Engineer: The target is a response regulator transcription factor from Phocaeicola plebeius, possibly just one domain of it: MLKSADINELTLAIQTILKGGQYLCKRFKTILNRMQTEEQIKEQLTLREMEVLQAIAKGFNTREIADLLHVSNNTIETHRKSLMSKLEARNAVDLVLKAINLGIIPLDSK

The starting binder is a nanobody: QVQLQESGGGLVQAGGSLRLSCAASGNPDSLRVMGWYRQAPGKEREFVAAINRRGSILYADSVKGRFTISRDNAKNTVYLQMNSLKPEDTAVYYCASGASHYWGQGTQVTVSS

Here is the predicted structure of the unmutated complex.
Amino acid sequence: MLKSADINELTLAIQTILKGGQYLCKRFKTILNRMQTEEQIKEQLTLREMEVLQAIAKGFNTREIADLLHVSNNTIETHRKSLMSKLEARNAVDLVLKAINLGIIPLDSK
Amino acid sequence: QVQLQESGGGLVQAGGSLRLSCAASGNPDSLRVMGWYRQAPGKEREFVAAINRRGSILYADSVKGRFTISRDNAKNTVYLQMNSLKPEDTAVYYCASGASHYWGQGTQVTVSS
Repeated sequence: MLKSADINELTLAIQTILKGGQYLCKRFKTILNRMQTEEQIKEQLTLREMEVLQAIAKGFNTREIADLLHVSNNTIETHRKSLMSKLEARNAVDLVLKAINLGIIPLDSK
Repeated sequence: QVQLQESGGGLVQAGGSLRLSCAASGNPDSLRVMGWYRQAPGKEREFVAAINRRGSILYADSVKGRFTISRDNAKNTVYLQMNSLKPEDTAVYYCASGASHYWGQGTQVTVSS
């Protein structure tokens, strides 16, 4: 015969299991959506944009990247703006962090 | 107004090593980034490695782990240590600075099998 305290404990355990199961399903769906978004972003980056991003992550500034890629400073700034738009970044630090989180560049920036 | 002089090329067996040097002079703004490019017969010139004054480095994927670029800012000299050389590394190696406006004469590297 279950006491009222035992019924309350059983009810809480069931609610905890159901809540945990719903939480795991949401986490799994979130992970899958993130993986799909990462693939879409990688497909949208041009080869030149990838080169600029890799140089930014290695610590090259705009003038140095322009020297490296043999283009004007304005051309590099255009690529930086395009990268920030595609990765939804506010600035260069945010850009690099988002690129690392998306797996576009390695966590070890060296 | 930049002068670049490569040296250190030669003939080496596969698996061997060579060290290239590039002595540079000229406007410091044109020497912010220095690097190495190479051109094999019948191919376009391709990027190998670059280094800035602070020591930040970028490598082409084909040479990572085998090549090491370094720089002596006091001497305006850039080095490329090439280890574990393969026949596909055979090319003329060019030192470069600025927006490709300045190139050296090139130094031949030949890797025999």

Where do they meet?

Analyst: On a patch of helix and loop running roughly from the target's Gln54 to Val71. Its Phe60 and Leu68 offer hydrophobic surface, while Glu64 and Asp67 supply negative charge beside Arg63. All the structures and outcomes here are computed, and none is measured. Numbering is sequential along each chain, with no antibody scheme.

Engineer: Every mutation is in the nanobody, and the parent is the best design so far. What about Val33 to Lys with Asn52 to Leu?

Analyst: Val33 in CDR1 rests on the target's Phe60 and Glu64, and Asn52 in CDR2 hydrogen-bonds to that glutamate. The variant ranks far worse, with no reliable pose. Leucine's side chain cannot make that bond, and lysine may fit poorly beside the ring.

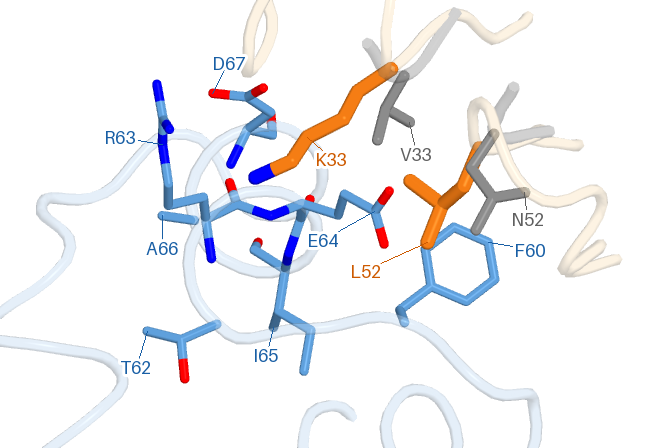
Val33 to Lys and Asn52 to Leu on the parent's pose near Phe60 and Glu64, with old side chains gray, new ones orange and target residues blue. Throughout, dashed lines are the polar contacts of just the one model drawn; the text goes by what most predictions agree on, which may be fewer bonds.

Engineer: And Asp29 to Glu with Asn52 to Asp?

Analyst: Asp29 in CDR1 only grazes the target's Arg63 and Asp67, while Asn52 bonds to Glu64. This pair ranks far worse and has no dependable placement. Aspartate would face another acid, so repulsion is a plausible cause.

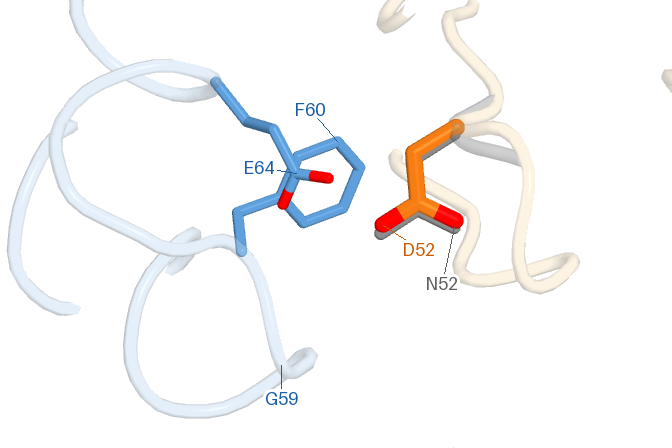
Asn52 to Asp on the parent's pose, near the target's Phe60 and Glu64.

Engineer: What happens with Arg32 to Leu and Leu58 to His?

Analyst: Arg32 in CDR1 forms a salt bridge with the target's Asp67 but also lies against the like-charged Arg63. Leu58 in CDR2 leans on the target's Phe60. The ranking is far worse, and the pose uncertain. Losing the bridge or making a hydrophobic contact more polar could each contribute.

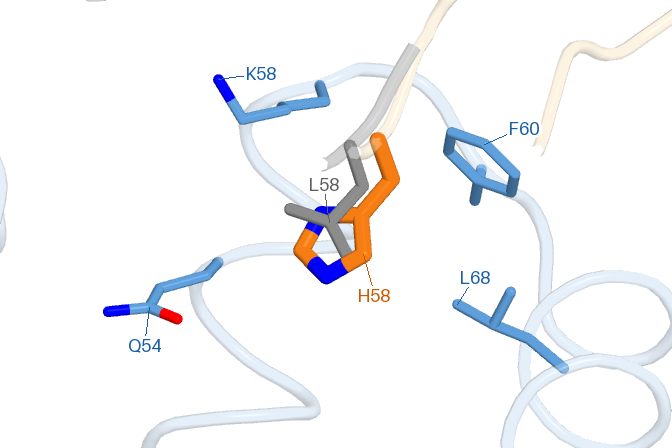
Leu58 to His near the target's Lys58, Phe60 and Leu68.

Engineer: How about Val33 to Pro, Leu58 to Trp and Ser100 to Ile?

Analyst: The first two contact the target's Phe60, and Ser100 in CDR3 skims Asp67. Together they rank worse, without a trustworthy pose. Proline may distort CDR1, or tryptophan may be too bulky.

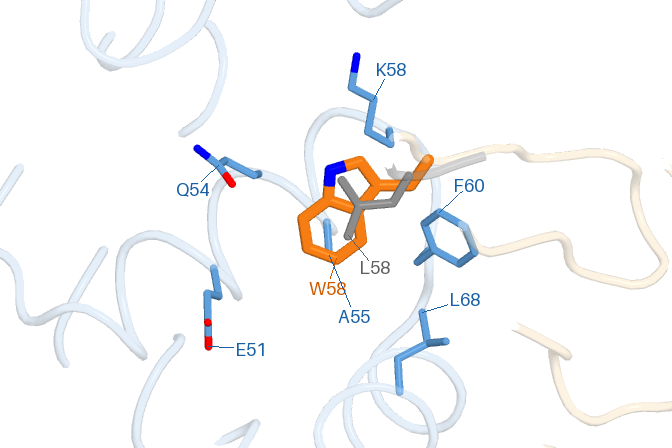
Leu58 to Trp near the target's Ala55, Lys58 and Phe60.

Engineer: And Met34 to Ile with Ala99 to Pro?

Analyst: Met34 in CDR1 has no consistent target contact, and Ala99 in CDR3 sits against the target's His70. This variant ranks better and becomes the parent. Ile34 stays off the interface and Pro99 just brushes Asp67, but the nanobody's Leu58 now reaches Ala55 and its framework Trp103 meets His70. Proline may stiffen the loop helpfully, though Ile34 could matter too.

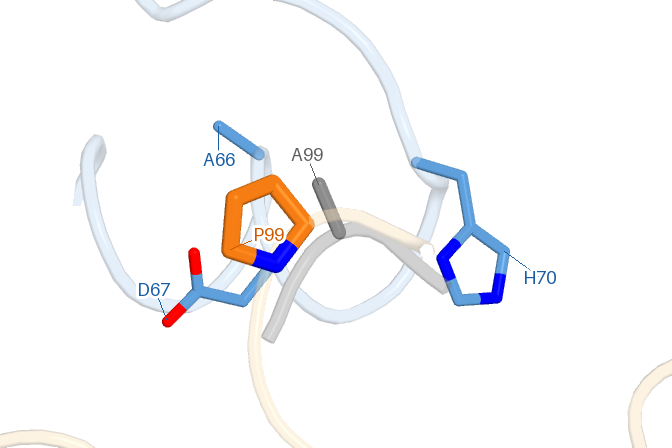
Ala99 to Pro near the target's Asp67 and His70.

Engineer: From that parent, what about Val33 to Ile and Gly98 to Ala?

Analyst: Val33 lies on the target's Phe60 and Glu64, and Gly98 in CDR3 lightly touches Asp67 and His70. The pair ranks far worse, and no convincing pose emerges. Each adds just one carbon, suggesting tight space or a backbone shape that needs glycine.

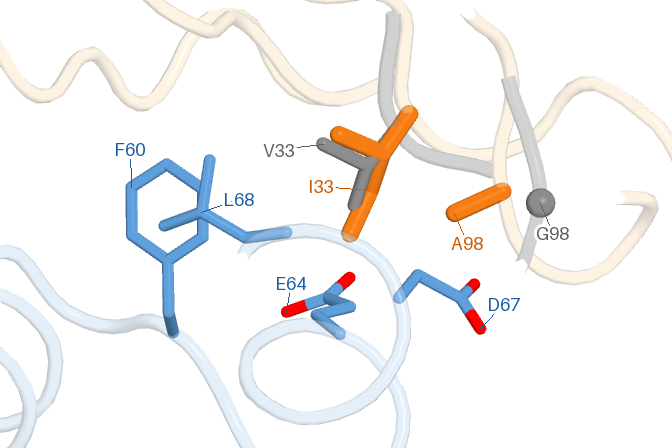
Val33 to Ile and Gly98 to Ala on the parent's pose, near the target's Phe60, Glu64 and Asp67.

Engineer: What of Ala50 to Leu and Ile57 to Leu?

Analyst: Both are in CDR2 and hardly reach the target, Ala50 near Phe60 and Leu68, Ile57 near Lys58 and Phe60. They rank far worse, with the placement unresolved. Leucine at 50 may overfill the space against the hydrophobic patch.

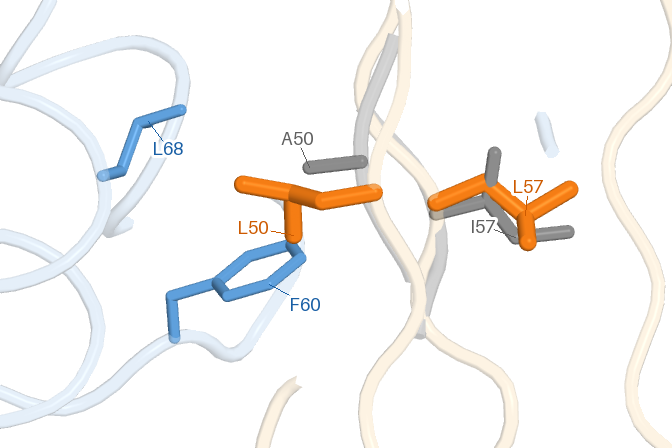
Ala50 to Leu and Ile57 to Leu near the target's Phe60 and Leu68.

Engineer: And Ser56 to Asn with His101 to Gly?

Analyst: Ser56 in CDR2 hydrogen-bonds to the backbone of the target's Lys58 and touches Phe60, while His101 in CDR3 has no lasting contact. The result ranks better, so both mutations carry forward. Asn56 keeps those contacts and adds the target's Gly59, and Gly101 grazes His70. The nanobody's Val33 gains Asp67, and its Gly98 backbone bonds to His70. A snugger CDR2 or a more adaptable CDR3 could be responsible.

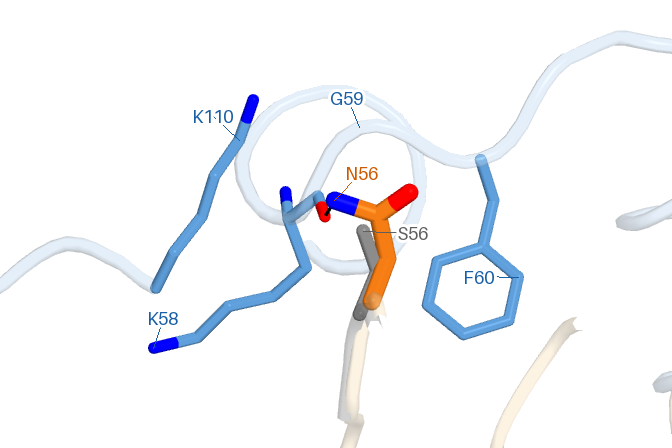
Ser56 to Asn near the target's Lys58, Gly59 and Phe60.

Engineer: How do Ile57 to Leu, Gly98 to Ser and Pro99 to Phe fare?

Analyst: Ile57 is peripheral, Gly98 bonds to the target's His70, and Pro99 now rests on Asp67. The trio ranks worse. Leu57 stays peripheral and Ser98 keeps the bond, but Phe99 scarcely meets Asp67, and the nanobody's Asn56 loses its backbone partner. Those losses may outweigh new packing by its Ala50 and Asn52.

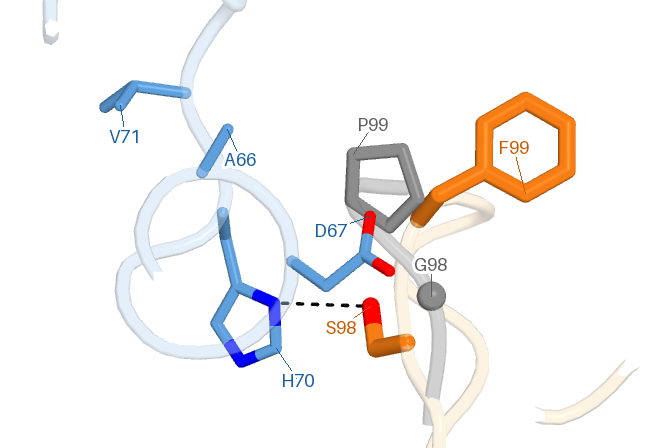
Pro99 to Phe and Gly98 to Ser near the target's Asp67 and His70.

Engineer: What about Asn56 to Gln, Gly98 to Tyr and Pro99 to Val?

Analyst: These contact the target's Lys58 backbone, His70 and Asp67, respectively. The variant ranks far worse and lacks a credible pose. Glutamine may overreach, or the bulkier, less constrained CDR3 may fit badly.

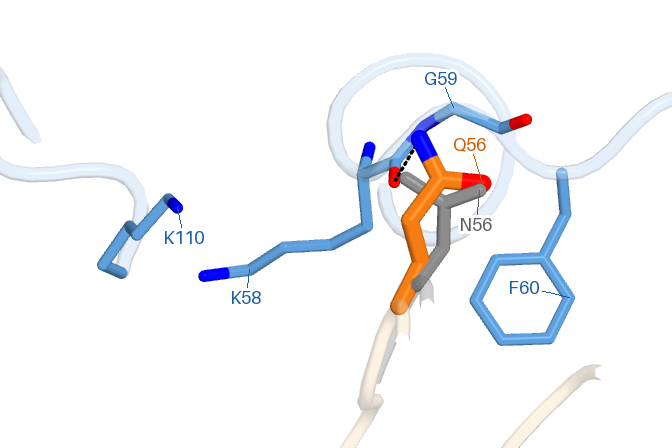
Asn56 to Gln near the target's Lys58, Gly59 and Phe60.

Engineer: And Ile57 to Trp, Pro99 to Thr and Gly101 to His?

Analyst: Pro99 lies on the target's Asp67, and the other two make only glancing contacts. This combination ranks far worse. Trp57 reaches the target's Lys58 and Lys110, but Thr99 only skims Asp67 and His101 finds no regular partner. The nanobody's Leu58 leaves Gln54 and Ala55, and its Trp103 leaves His70, so both edges of the interface seem to loosen.

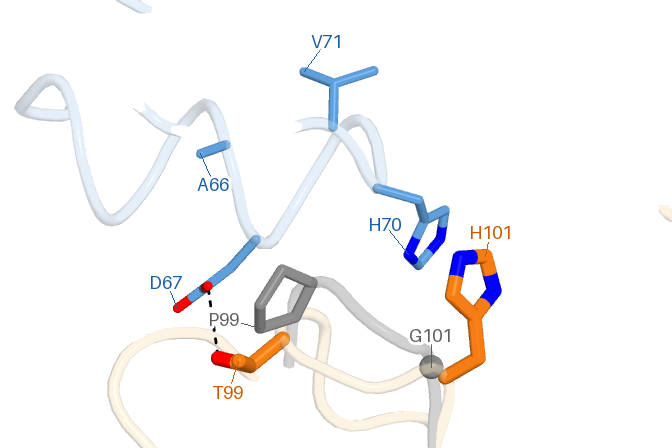
Pro99 to Thr and Gly101 to His near the target's Asp67 and His70.

Engineer: What comes of Arg32 to Glu with Val33 to Gln?

Analyst: Arg32 bridges to the target's Asp67 beside Arg63, and Val33 touches Phe60, Glu64 and Asp67. The ranking is about level, and the parent stays. Glu32 loses steady contact, while Gln33 bonds to the Glu64 backbone and touches Leu68. The nanobody's Ala50 and Asn52 gain packing, but its Tyr37 and Gly98 lose bonds to His70, and its Phe47 leaves Leu68. The trades apparently cancel, so the salt bridge looks dispensable.

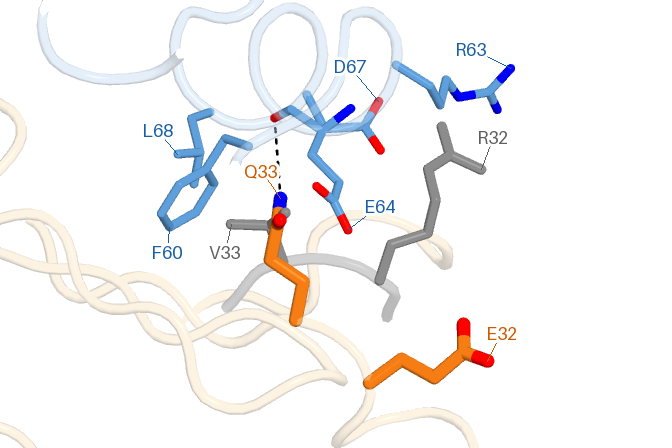
Val33 to Gln and Arg32 to Glu near the target's Arg63, Glu64 and Asp67.

Engineer: And Leu31 to Ile, Arg32 to His and Val33 to Ala?

Analyst: Leu31 in CDR1 has no stable contact, and the other two still lie along the target's stretch from Phe60 to Asp67. These rank better and form the new parent. Ile31 grazes Asp67, His32 rests on Arg63 and Glu64, and Ala33 on Phe60, Glu64 and Leu68. His32 and Ala33 both bond to Asp67 through their backbones. The nanobody's Ala50 and Asn52 gain packing on Phe60, though Tyr37, Phe47 and Pro99 each lose a contact. Smaller side chains probably let CDR1 settle closer, and mostly neutral histidine should ease repulsion from Arg63, but no mutation is isolated.

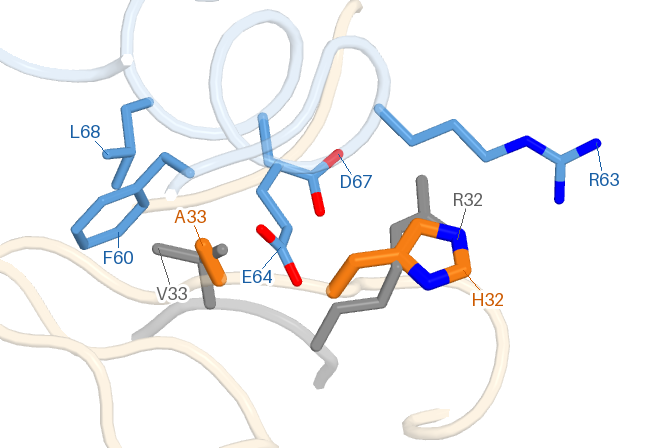
Val33 to Ala and Arg32 to His near the target's Arg63, Glu64 and Asp67.

Engineer: What about His32 to Tyr with Ala33 to Val?

Analyst: Both hold the target's Asp67 by backbone bonds and touch Glu64. The pair ranks worse. Tyr32 hydrogen-bonds to Arg63 and Asp67, but Val33 lacks alanine's backbone bond. The nanobody's Gly98 loses its bonds to Asp67 and His70, and its Leu58 leaves the target's Lys58. Added bulk may push the neighboring loops away.

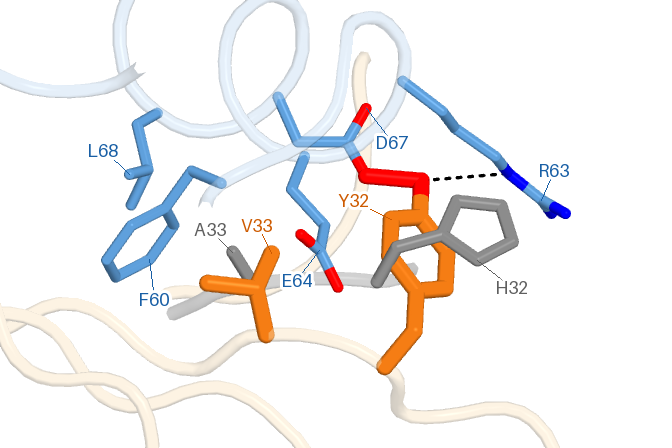
Ala33 to Val and His32 to Tyr near the target's Arg63, Glu64 and Asp67.

Engineer: And His32 to Tyr with Pro99 to Ser and Gly101 to Ser?

Analyst: His32 lies on the target's Arg63 and Glu64, Pro99 now pairs backbone to backbone with Val71, and Gly101 brushes His70. The variant ranks far worse, its pose in doubt. Tyr32 allowed a pose with the original proline and glycine, which casts suspicion on the CDR3 mutations.

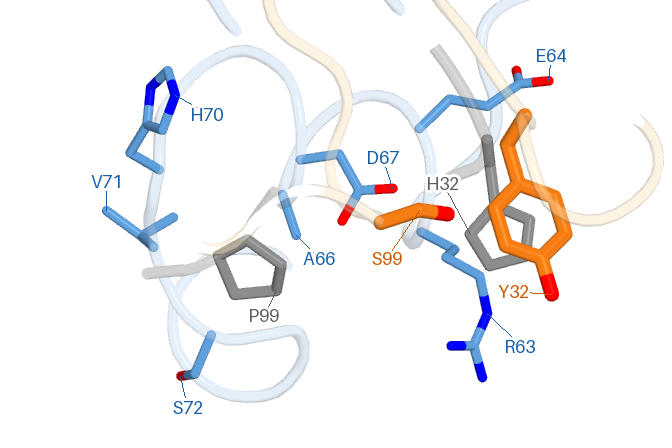
His32 to Tyr and Pro99 to Ser near the target's Arg63, Asp67 and Val71.

Engineer: How about Asn52 to His and Ser97 to Asn?

Analyst: Asn52 touches the target's Phe60 and bonds to Glu64, while Ser97 in CDR3 skims Asp67 and His70. They rank far worse, with no settled placement. Histidine can donate a hydrogen bond, but its ring may not fit where the amide does.

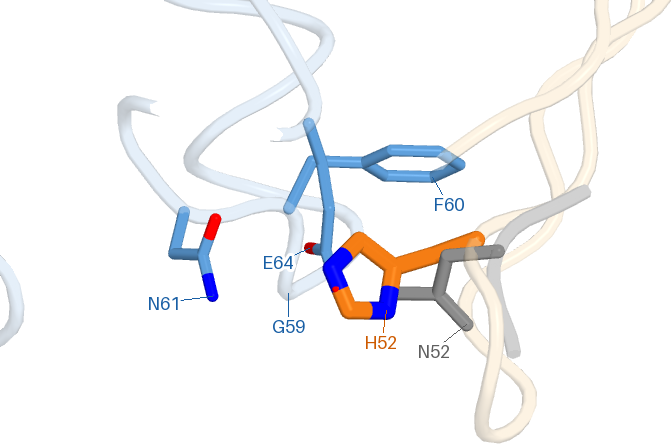
Asn52 to His on the parent's pose, near the target's Phe60 and Glu64.

Engineer: And Ala33 to Val with Pro99 to Ala?

Analyst: Their backbones bond to the target's Asp67 and Val71, respectively. This variant ranks worse. Val33 still packs, now on Asp67 too, but both bonds go, and Ala99 only grazes Asp67. The nanobody's His32 and Gly98 also lose their bonds to Asp67, and its Leu58 leaves the target's Lys58. Valine may hold the backbone too far out, though losing proline could contribute.

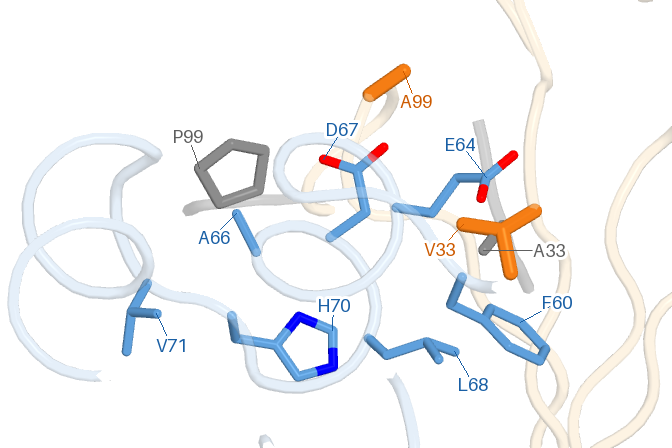
Ala33 to Val and Pro99 to Ala near the target's Glu64, Asp67 and Val71.

Engineer: Which design is best overall?

Analyst: The one carrying Ile31, His32, Ala33, Ile34, Asn56, Pro99 and Gly101: QVQLQESGGGLVQAGGSLRLSCAASGNPDSIHAIGWYRQAPGKEREFVAAINRRGNILYADSVKGRFTISRDNAKNTVYLQMNSLKPEDTAVYYCASGPSGYWGQGTQVTVSS

It ranks far better than the start, though its predicted interface is only moderately confident.

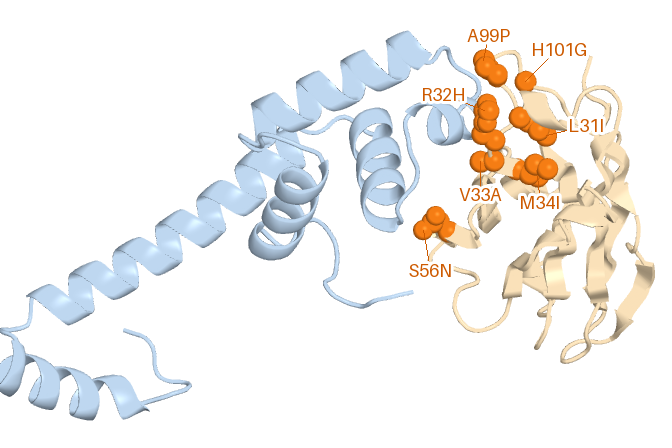
The whole final complex, target pale blue and nanobody pale orange, with side chains that differ from the start as orange spheres.

Engineer: So what does this target want from a binder?

Analyst: The predictions favor a close fit that lets the binder's backbone bond to the target's Asp67, His70 and Val71, with His32, a small Ala33, Gly98 and Pro99 in place. Around the target's Phe60, they favor a small Ala50 and a hydrophobic Leu58. The binder's Asn52 and Arg54 supply a hydrogen bond and a salt bridge to Glu64, while its Arg54 and Asn56 hold the backbone of the target's Gly59 and Lys58. Framework Tyr37 bonds to the target's Leu68 backbone, and Trp103 rests on His70.

They disfavor replacing the binder's Asn52, Leu58, Gly98 or Pro99, enlarging Ala50, or putting a branched hydrophobic residue back at 33. Since every variant combines mutations, each of these preferences is an inference.